The starting design was a nanobody (VHH) directed at a barstar (barnase inhibitor) domain-containing protein from Ruminococcus. Its residues are numbered sequentially along the chain, not by an antibody scheme.

Target sequence, possibly a single domain of the protein: MSVTLGIYKGKDYNSGEFVNDVPVSFQRVWNKVWNQALKECKIQIFVDCHYFSIKQIPKVLEELDRIYEWVQINGSEDTEYVLWRIHEQLKPFLIQFYKEHKYEDYWFDLG

Starting nanobody: DVQLVESGGGLVQPGGSLRLSCAASESIAGINALAWYRQGPGEQRELVAVIFSSGNAFYADSVKGRFTISRDNAKNMVYLLMSNLRPEDTAVYYCNRGRFGPWGQGTQVTVSS

This is the structural model for those sequences.
Amino acid sequence: MSVTLGIYKGKDYNSGEFVNDVPVSFQRVWNKVWNQALKECKIQIFVDCHYFSIKQIPKVLEELDRIYEWVQINGSEDTEYVLWRIHEQLKPFLIQFYKEHKYEDYWFDLG
Amino acid sequence: DVQLVESGGGLVQPGGSLRLSCAASESIAGINALAWYRQGPGEQRELVAVIFSSGNAFYADSVKGRFTISRDNAKNMVYLLMSNLRPEDTAVYYCNRGRFGPWGQGTQVTVSS
């Protein structure tokens, strides 16, 4: 089981059409490392069981940078995996998606 | 640039073993992360395993202890050794250089009696 970022097109999450999802982490690593990072970095948008609009992507990218820095110090044996997920998969996707779609109505569901 | 071609899939009985191969068109020595993904019928594509240039490997919970990813930089090969296969391992398997896409054709693994 793993954590994914669901993508919906529409004016709000409840009425949106599912487009795709993007993997974020193995559930085990999410439970062990990400949850601690979210708590300690006081992350507000990129959190479990939460949704956000495409307009919030710049803030999400900043939050991912804070998680990245925290994990470099505190991730122990899972550091390399989490840093790779953020830097090589999740951030590049969000940056490109925002560039291509920022004037369209999209919502994201982290779960 | 680097092309990755998957092979080695097939039909196997539950409990069986299979080794998937991923051949690279160029040297993989400079590539930090190499990964196997899979997509089952009606499912989204999921990460199965990733191996880093450090030699460290990480696995999805559903395959940990049963699958082994390895890389051979000299042969430009990535492998996925699958043991104790289960019907839920039925999927198309894809090799990738650590990004989420673009995707090749993959190799089909079917676990059925």

Every structure and outcome here reflects how a model saw the interface, and none was measured in a laboratory.

The nanobody lay against a largely helical surface. Its A33, L47, V50, F52 and F58 covered a patch formed by target F26, D78, E80, Y81, W84 and R85. From CDR2, S54 and N56 hydrogen-bonded to target E80, while framework residue D61 formed a salt bridge with target R28. Binder Y37 and the backbone of G98 hydrogen-bonded to target Q89, and F100 of CDR3 rested on target P23.

Each candidate was made from the incumbent, the best design up to that point, and compared with it.

## Candidate 1: F58L

In CDR2, F58 lay against target D78 and Y81. Its replacement by leucine was predicted to be neutral, and the starting design remained the incumbent. Leucine touched the same residues, suggesting that this packing did not require an aromatic ring.

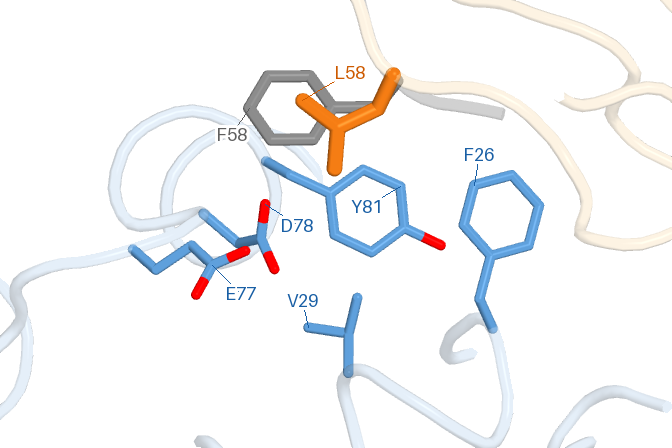
F58L beside target F26, D78 and Y81, with the old side chain gray, the new one orange and target residues blue. Throughout, dashed lines are the polar contacts of just the one model drawn; some don't hold up in repeat predictions, and the text doesn't count them.

## Candidate 2: A33V

A33V enlarged a small CDR1 side chain that touched target W84. Predicted affinity was essentially unchanged, and alanine was kept. Valine also met W84, while binder Y37 lost its hydrogen bond to target Q89. There seemed to be room for the added bulk but no net reward.

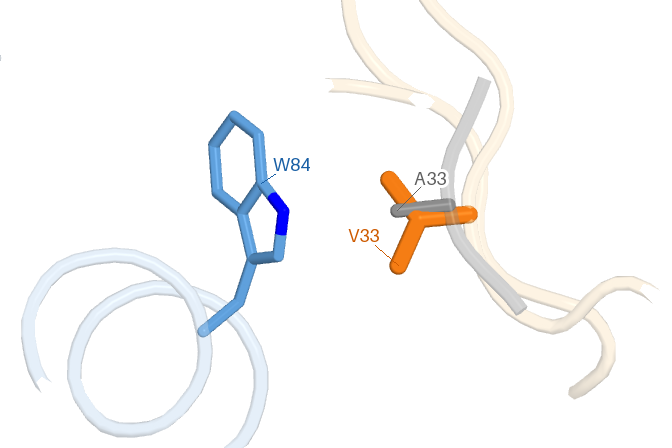
A33V next to target W84.

## Candidate 3: F58N

F58N put a small amide in place of the ring that contacted target D78 and Y81. The replacement was computed to be favorable, and this candidate became the incumbent.

Asparagine packed against target F26 and Y81 and hydrogen-bonded to both R28 and D78, while binder K64 gained contact with R28. An amide can donate and accept hydrogen bonds, which probably suited a site flanked by opposite charges better than phenylalanine or leucine did.

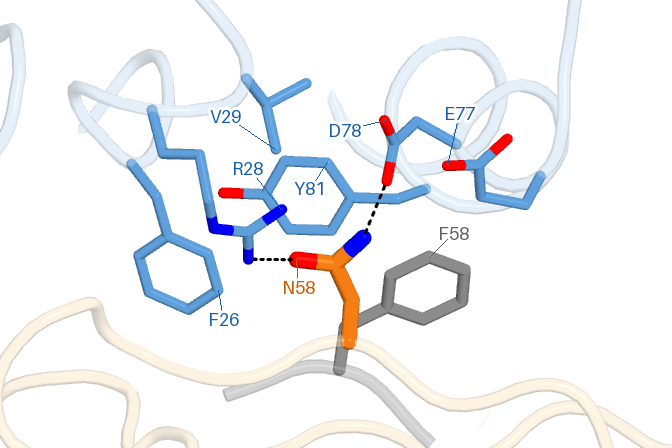
F58N among target F26, R28, D78 and Y81.

## Candidate 4: N56D

N56 of CDR2 hydrogen-bonded to target E80. Exchanging it for aspartate was predicted to impair binding severely, so asparagine stayed. Although nearly identical in shape, aspartate lacks the amide donor, and it placed a negative charge close to E80. Repulsion had probably taken the place of a hydrogen bond.

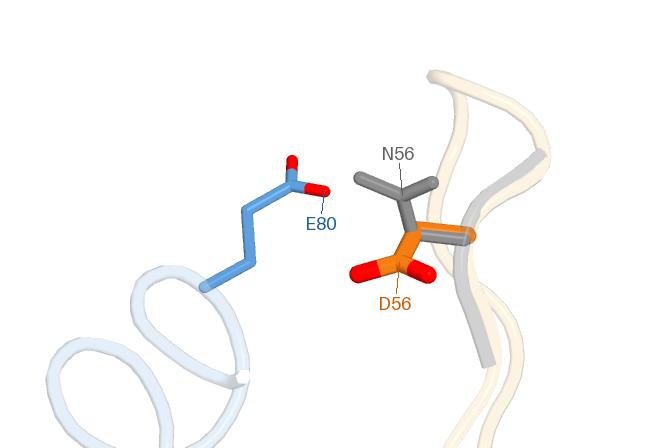
N56D beside target E80.

## Candidate 5: N32Y

N32Y introduced an aromatic ring at a CDR1 position with no consistent target contact. The calculation showed no real preference, and the incumbent stood. Tyrosine reached target W84, but this extra packing brought no evident benefit.

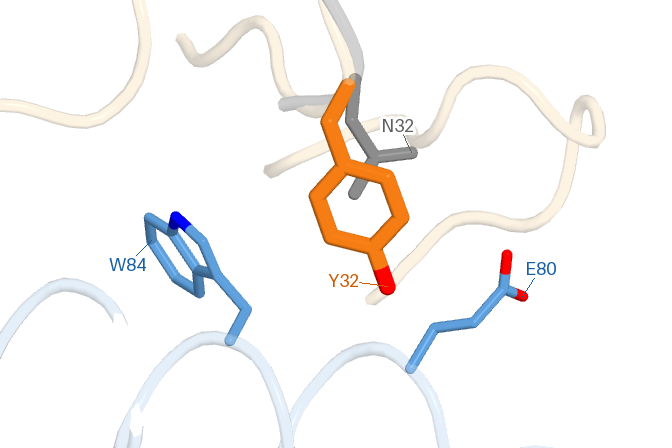
N32Y with target E80 and W84.

## Candidate 6: F52K and F100N

Polar residues replaced F52, which lay on target E80, Y81 and W84, and F100, which touched target P23. The pair was strongly disfavored by the calculation and was discarded. The nanobody could no longer be placed reliably. Lost aromatic packing was a plausible cause, though the two replacements could not be judged separately.

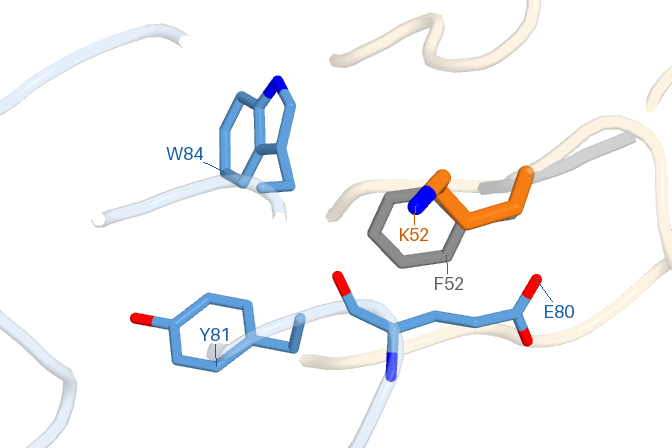
F52K near target E80, Y81 and W84, with the variant overlaid on the earlier pose.

## Candidate 7: F52I and N58T

F52I removed the ring from target E80, Y81 and W84, while N58T removed the amide linking target R28 and D78. Predicted affinity decreased sharply, and neither was retained. The model found no dependable binding arrangement. Both new side chains branch close to the backbone, and either might have failed to reproduce its predecessor's contacts.

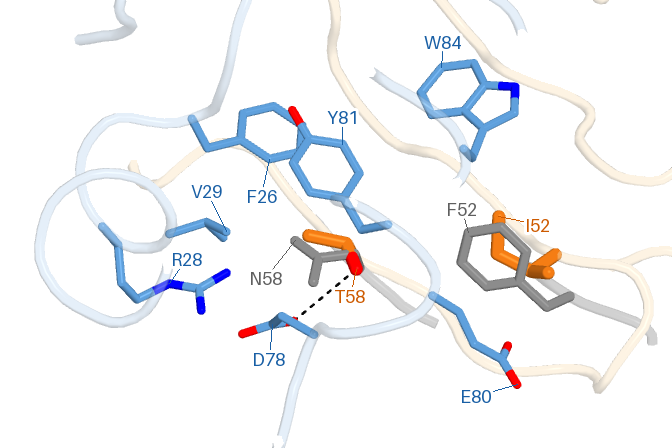
N58T and F52I with target R28, D78, E80, Y81 and W84.

## Candidate 8: Y59E and G98S

Both original residues hydrogen-bonded through their backbones, Y59 in CDR2 to target R28 and G98 in CDR3 to target Q89. Together the replacements were predicted to be neutral and were not carried forward. E59 preserved the bond to R28, as a main-chain interaction can, whereas S98 had no lasting target contact. The backbone bond from position 98 appeared dispensable in this combination.

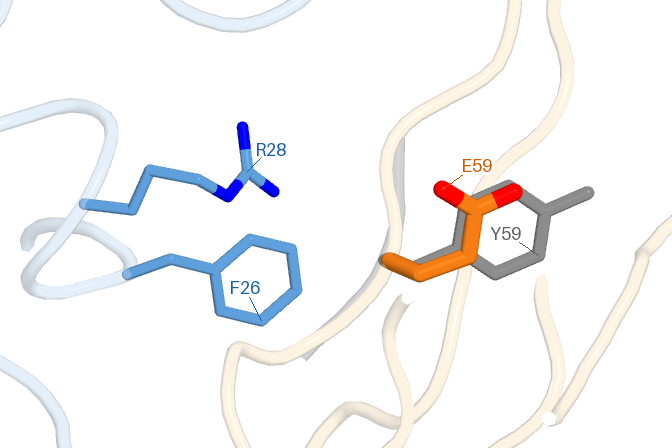
Y59E near target F26 and R28.

## Candidate 9: N58D

N58D gave a negative charge to the residue that hydrogen-bonded to target R28 and D78. This was computed to be unfavorable, leaving asparagine in place. Aspartate formed a salt bridge with R28 and still touched target Y81, but it sat near the like charge of D78 and no longer packed against target F26. Those costs apparently outweighed the new ion pair.

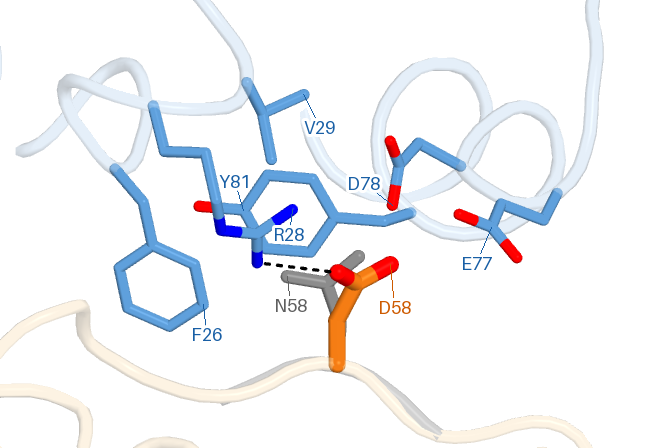
N58D among target F26, R28, D78 and Y81.

## Candidate 10: Y59M

Methionine was tried in place of Y59, whose backbone bonded to target R28. Predicted affinity held about level, and tyrosine remained. The bond persisted, as it had with glutamate, consistent with a position that contributed mainly through its main chain.

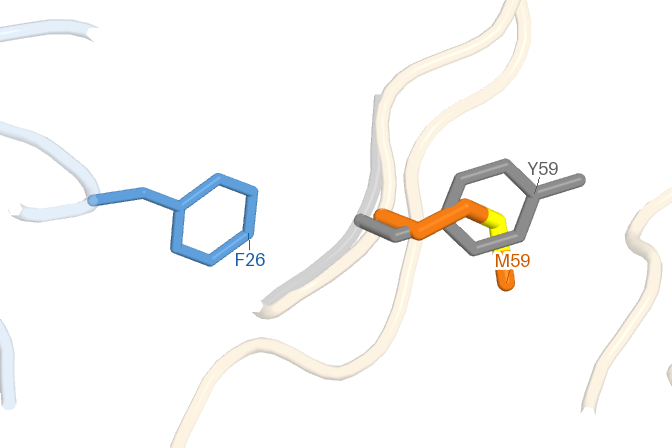
Y59M near target F26.

## Candidate 11: F52S and R99K

F52S stripped the ring from target E80, Y81 and W84, and R99K altered a CDR3 residue that only grazed target E88 and Q89. The combination was predicted to be highly deleterious, and the incumbent was unchanged. No well-defined complex emerged. Serine seemed the likelier cause, since lysine conserved the charge at a marginal contact, but neither was tested alone.

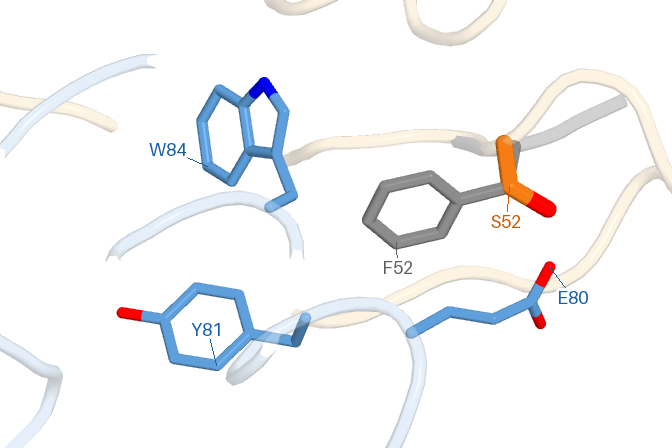
F52S near target E80, Y81 and W84, with the variant superposed on the earlier pose.

## Candidate 12: V50K and N56T

In CDR2, V50 nestled against target Y81 and W84, and N56 bonded to target E80. Replacing them with lysine and threonine was computed to be very unfavorable, and both were dropped.

The nanobody adopted a different pose, with K50 forming a salt bridge to target D109 and T56 touching target C49. Burying a charge against the aromatic patch may have made the original site untenable, although the change at position 56 could also have contributed.

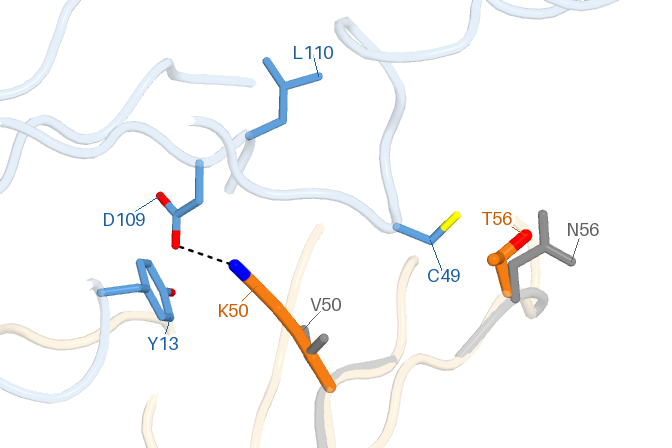
V50K and N56T with target Y13, C49, D109 and L110, the old binder laid onto the new pose.

## Candidate 13: G98N and G101D

Two CDR3 glycines gained side chains: G98, whose backbone bonded to target Q89, and G101, which made no regular contact. The pair was predicted to improve binding, and both entered the incumbent.

N98 hydrogen-bonded to the backbone of target E88, while D101 still had no steady partner. Nearby, binder R99 gained packing on target P23, and F100 on target Q89. Replacing flexible glycines may have settled the loop against the target, but the gain could not be assigned to either replacement.

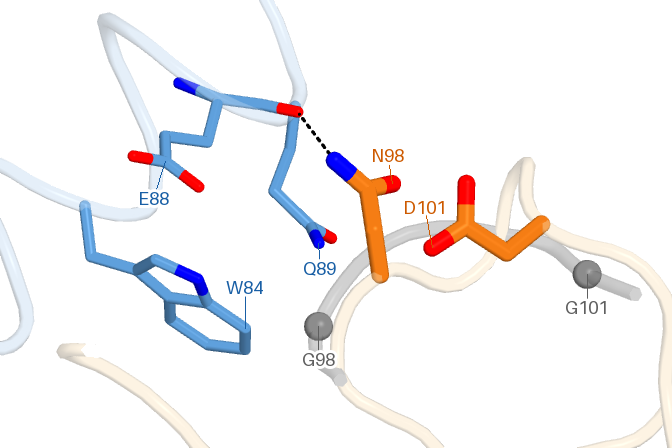
G98N and G101D with target W84, E88 and Q89.

## Candidate 14: F52R

F52R alone exchanged the ring on target E80, Y81 and W84 for a long, positively charged side chain. Predicted affinity decreased steeply, so phenylalanine was retained. The position of the nanobody became uncertain. Any attraction to E80 apparently could not make up for losing a flat, nonpolar surface against the target's rings.

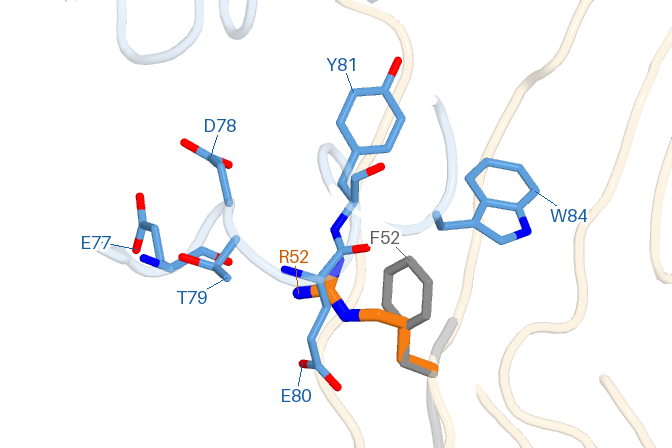
F52R near target D78, E80, Y81 and W84, with the variant placed on the earlier pose.

## Candidate 15: F52L

F52L offered a smaller but still hydrophobic side chain to the same target residues, E80, Y81 and W84. The calculation disfavored it heavily, and it was set aside.

Leucine touched E80 and W84 but not Y81. Binder N32 gained a hydrogen bond to target E88, but N56 lost its bond to E80, N98 its bond to the E88 backbone, and F100 its contact with target Q89. Hydrophobicity alone seemed insufficient: the ring's size and shape probably helped seat the whole interface.

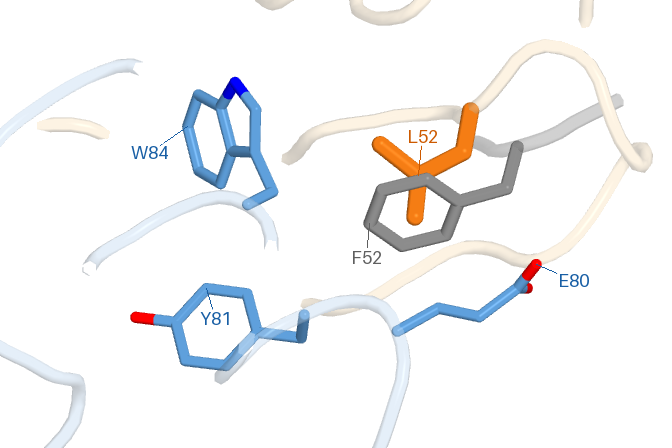
F52L against target E80, Y81 and W84.

## Candidate 16: Y59R and N98Y

Y59R changed the residue whose backbone bonded to target R28, and N98Y changed the one bonded to the backbone of target E88. A large decrease in predicted affinity followed, and the incumbent stayed. With no trustworthy pose, the cause remained open. Arginine might have been repelled by R28, or tyrosine might have crowded CDR3.

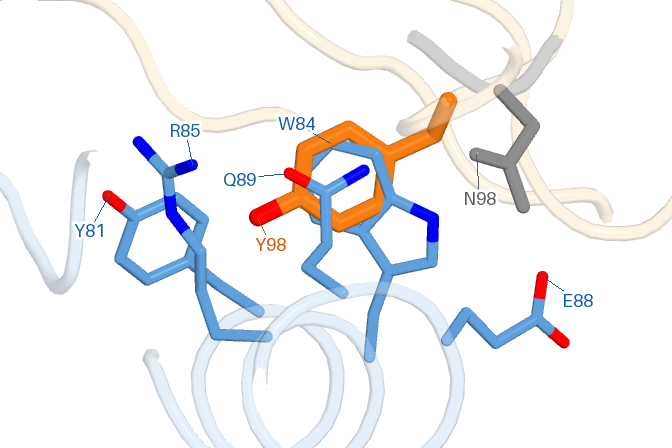
N98Y near target W84, R85, E88 and Q89, with the variant overlaid on the earlier pose.

## Candidate 17: L34I and R99D

L34I altered a CDR1 residue without a stable target contact, while R99D reversed the charge of one that lay against target P23 and Q89. The pair was predicted to be beneficial and became part of the incumbent.

D99 kept that packing and added a salt bridge to target R85 and a backbone hydrogen bond to Q89, whereas I34 made no steady contact. Binder N32 gained a hydrogen bond to target E88, N98 lost its bond to the E88 backbone, and F100 shifted from Q89 toward target V22. Charge complementarity with R85 was an appealing explanation, though an indirect effect of I34 could not be excluded.

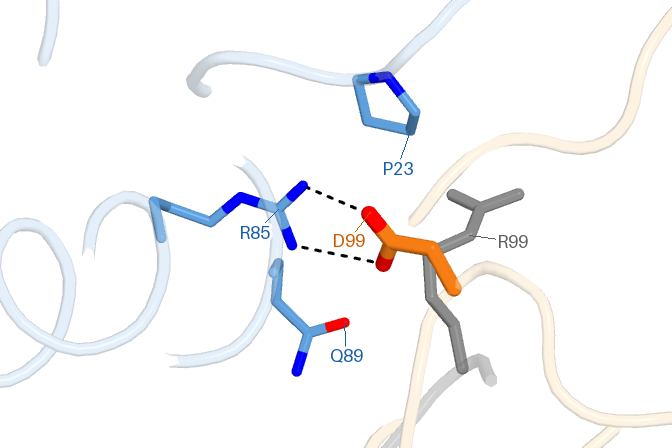
R99D among target P23, R85 and Q89.

## Candidate 18: F100L

F100 by now rested on target V22 and F93. Leucine in its place was predicted to impair binding and was not kept. It touched F93 and target Q89 but not V22. Binder N32 and N98 lost hydrogen bonds to target E88 and Q89, respectively, and D99 lost contact with target P23. The larger ring probably anchored CDR3 more effectively.

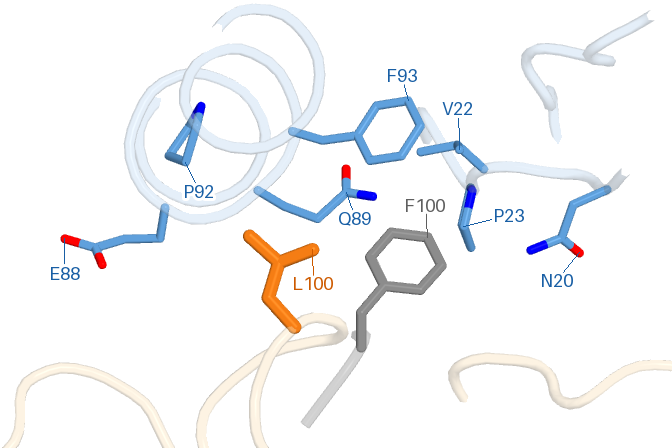
F100L with target V22, P23, Q89 and F93.

## Candidate 19: N58K

N58K introduced a positive charge where the amide linked target R28 and D78 and packed against F26 and Y81. It was computed to be strongly unfavorable, and asparagine remained.

Lysine formed a salt bridge with D78, bonded to the backbone of target E77 and still touched Y81, but it gave up R28 and F26. Binder D61 lost its packing on R28, and CDR3 lost contacts with target Q89 and V22. Like aspartate, lysine seemed to suit only one side of an oppositely charged pair.

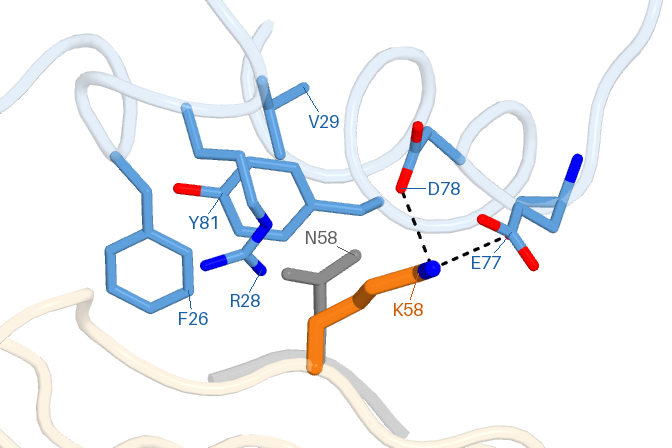
N58K among target F26, R28, E77, D78 and Y81.

## The final design

Candidate 17 was the best design overall, carrying L34I, F58N, G98N, R99D and G101D. Its predicted binding was far better than that of the start, and its interface was modelled with confidence.

Final sequence: DVQLVESGGGLVQPGGSLRLSCAASESIAGINAIAWYRQGPGEQRELVAVIFSSGNANYADSVKGRFTISRDNAKNMVYLLMSNLRPEDTAVYYCNRNDFDPWGQGTQVTVSS

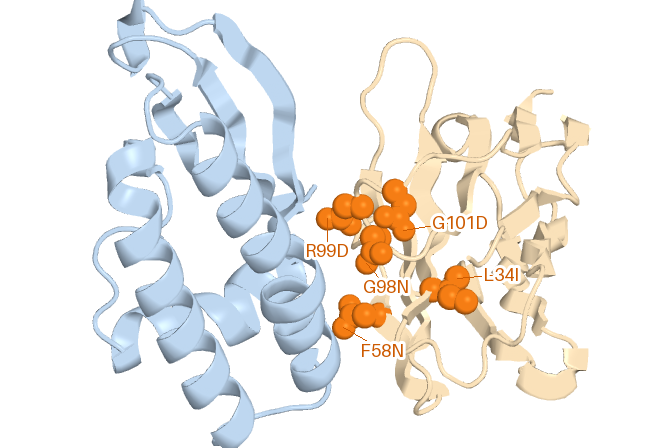
The final complex, with the target pale blue, the binder pale orange and side chains that differ from the start shown as orange spheres.

The predictions favored nonpolar cover for target F26, Y81 and W84, supplied by binder A33, L47, V50, F52 and A60. Phenylalanine at position 52 stood out, since every candidate lacking it fared far worse. Around this core they favored neutral hydrogen-bonding groups: S54 and N56 facing target E80, and N58 between target R28 and D78, with binder D61 also pairing with R28.

In CDR3, the favored arrangement had N98 bonded to target Q89, an acidic residue at 99 facing target R85, and an aromatic ring at 100 against target V22 and F93. Only the preference at 100 was tested on its own.

The calculations argued against a negative charge at position 56, either charge at 58, and leucine in place of the ring at 52 or 100. Lysine at 50 was also suspect, while extra bulk at 32 or 33 offered little. A new salt bridge did not ensure a predicted gain when the side chain suited one target neighbor at the expense of the others.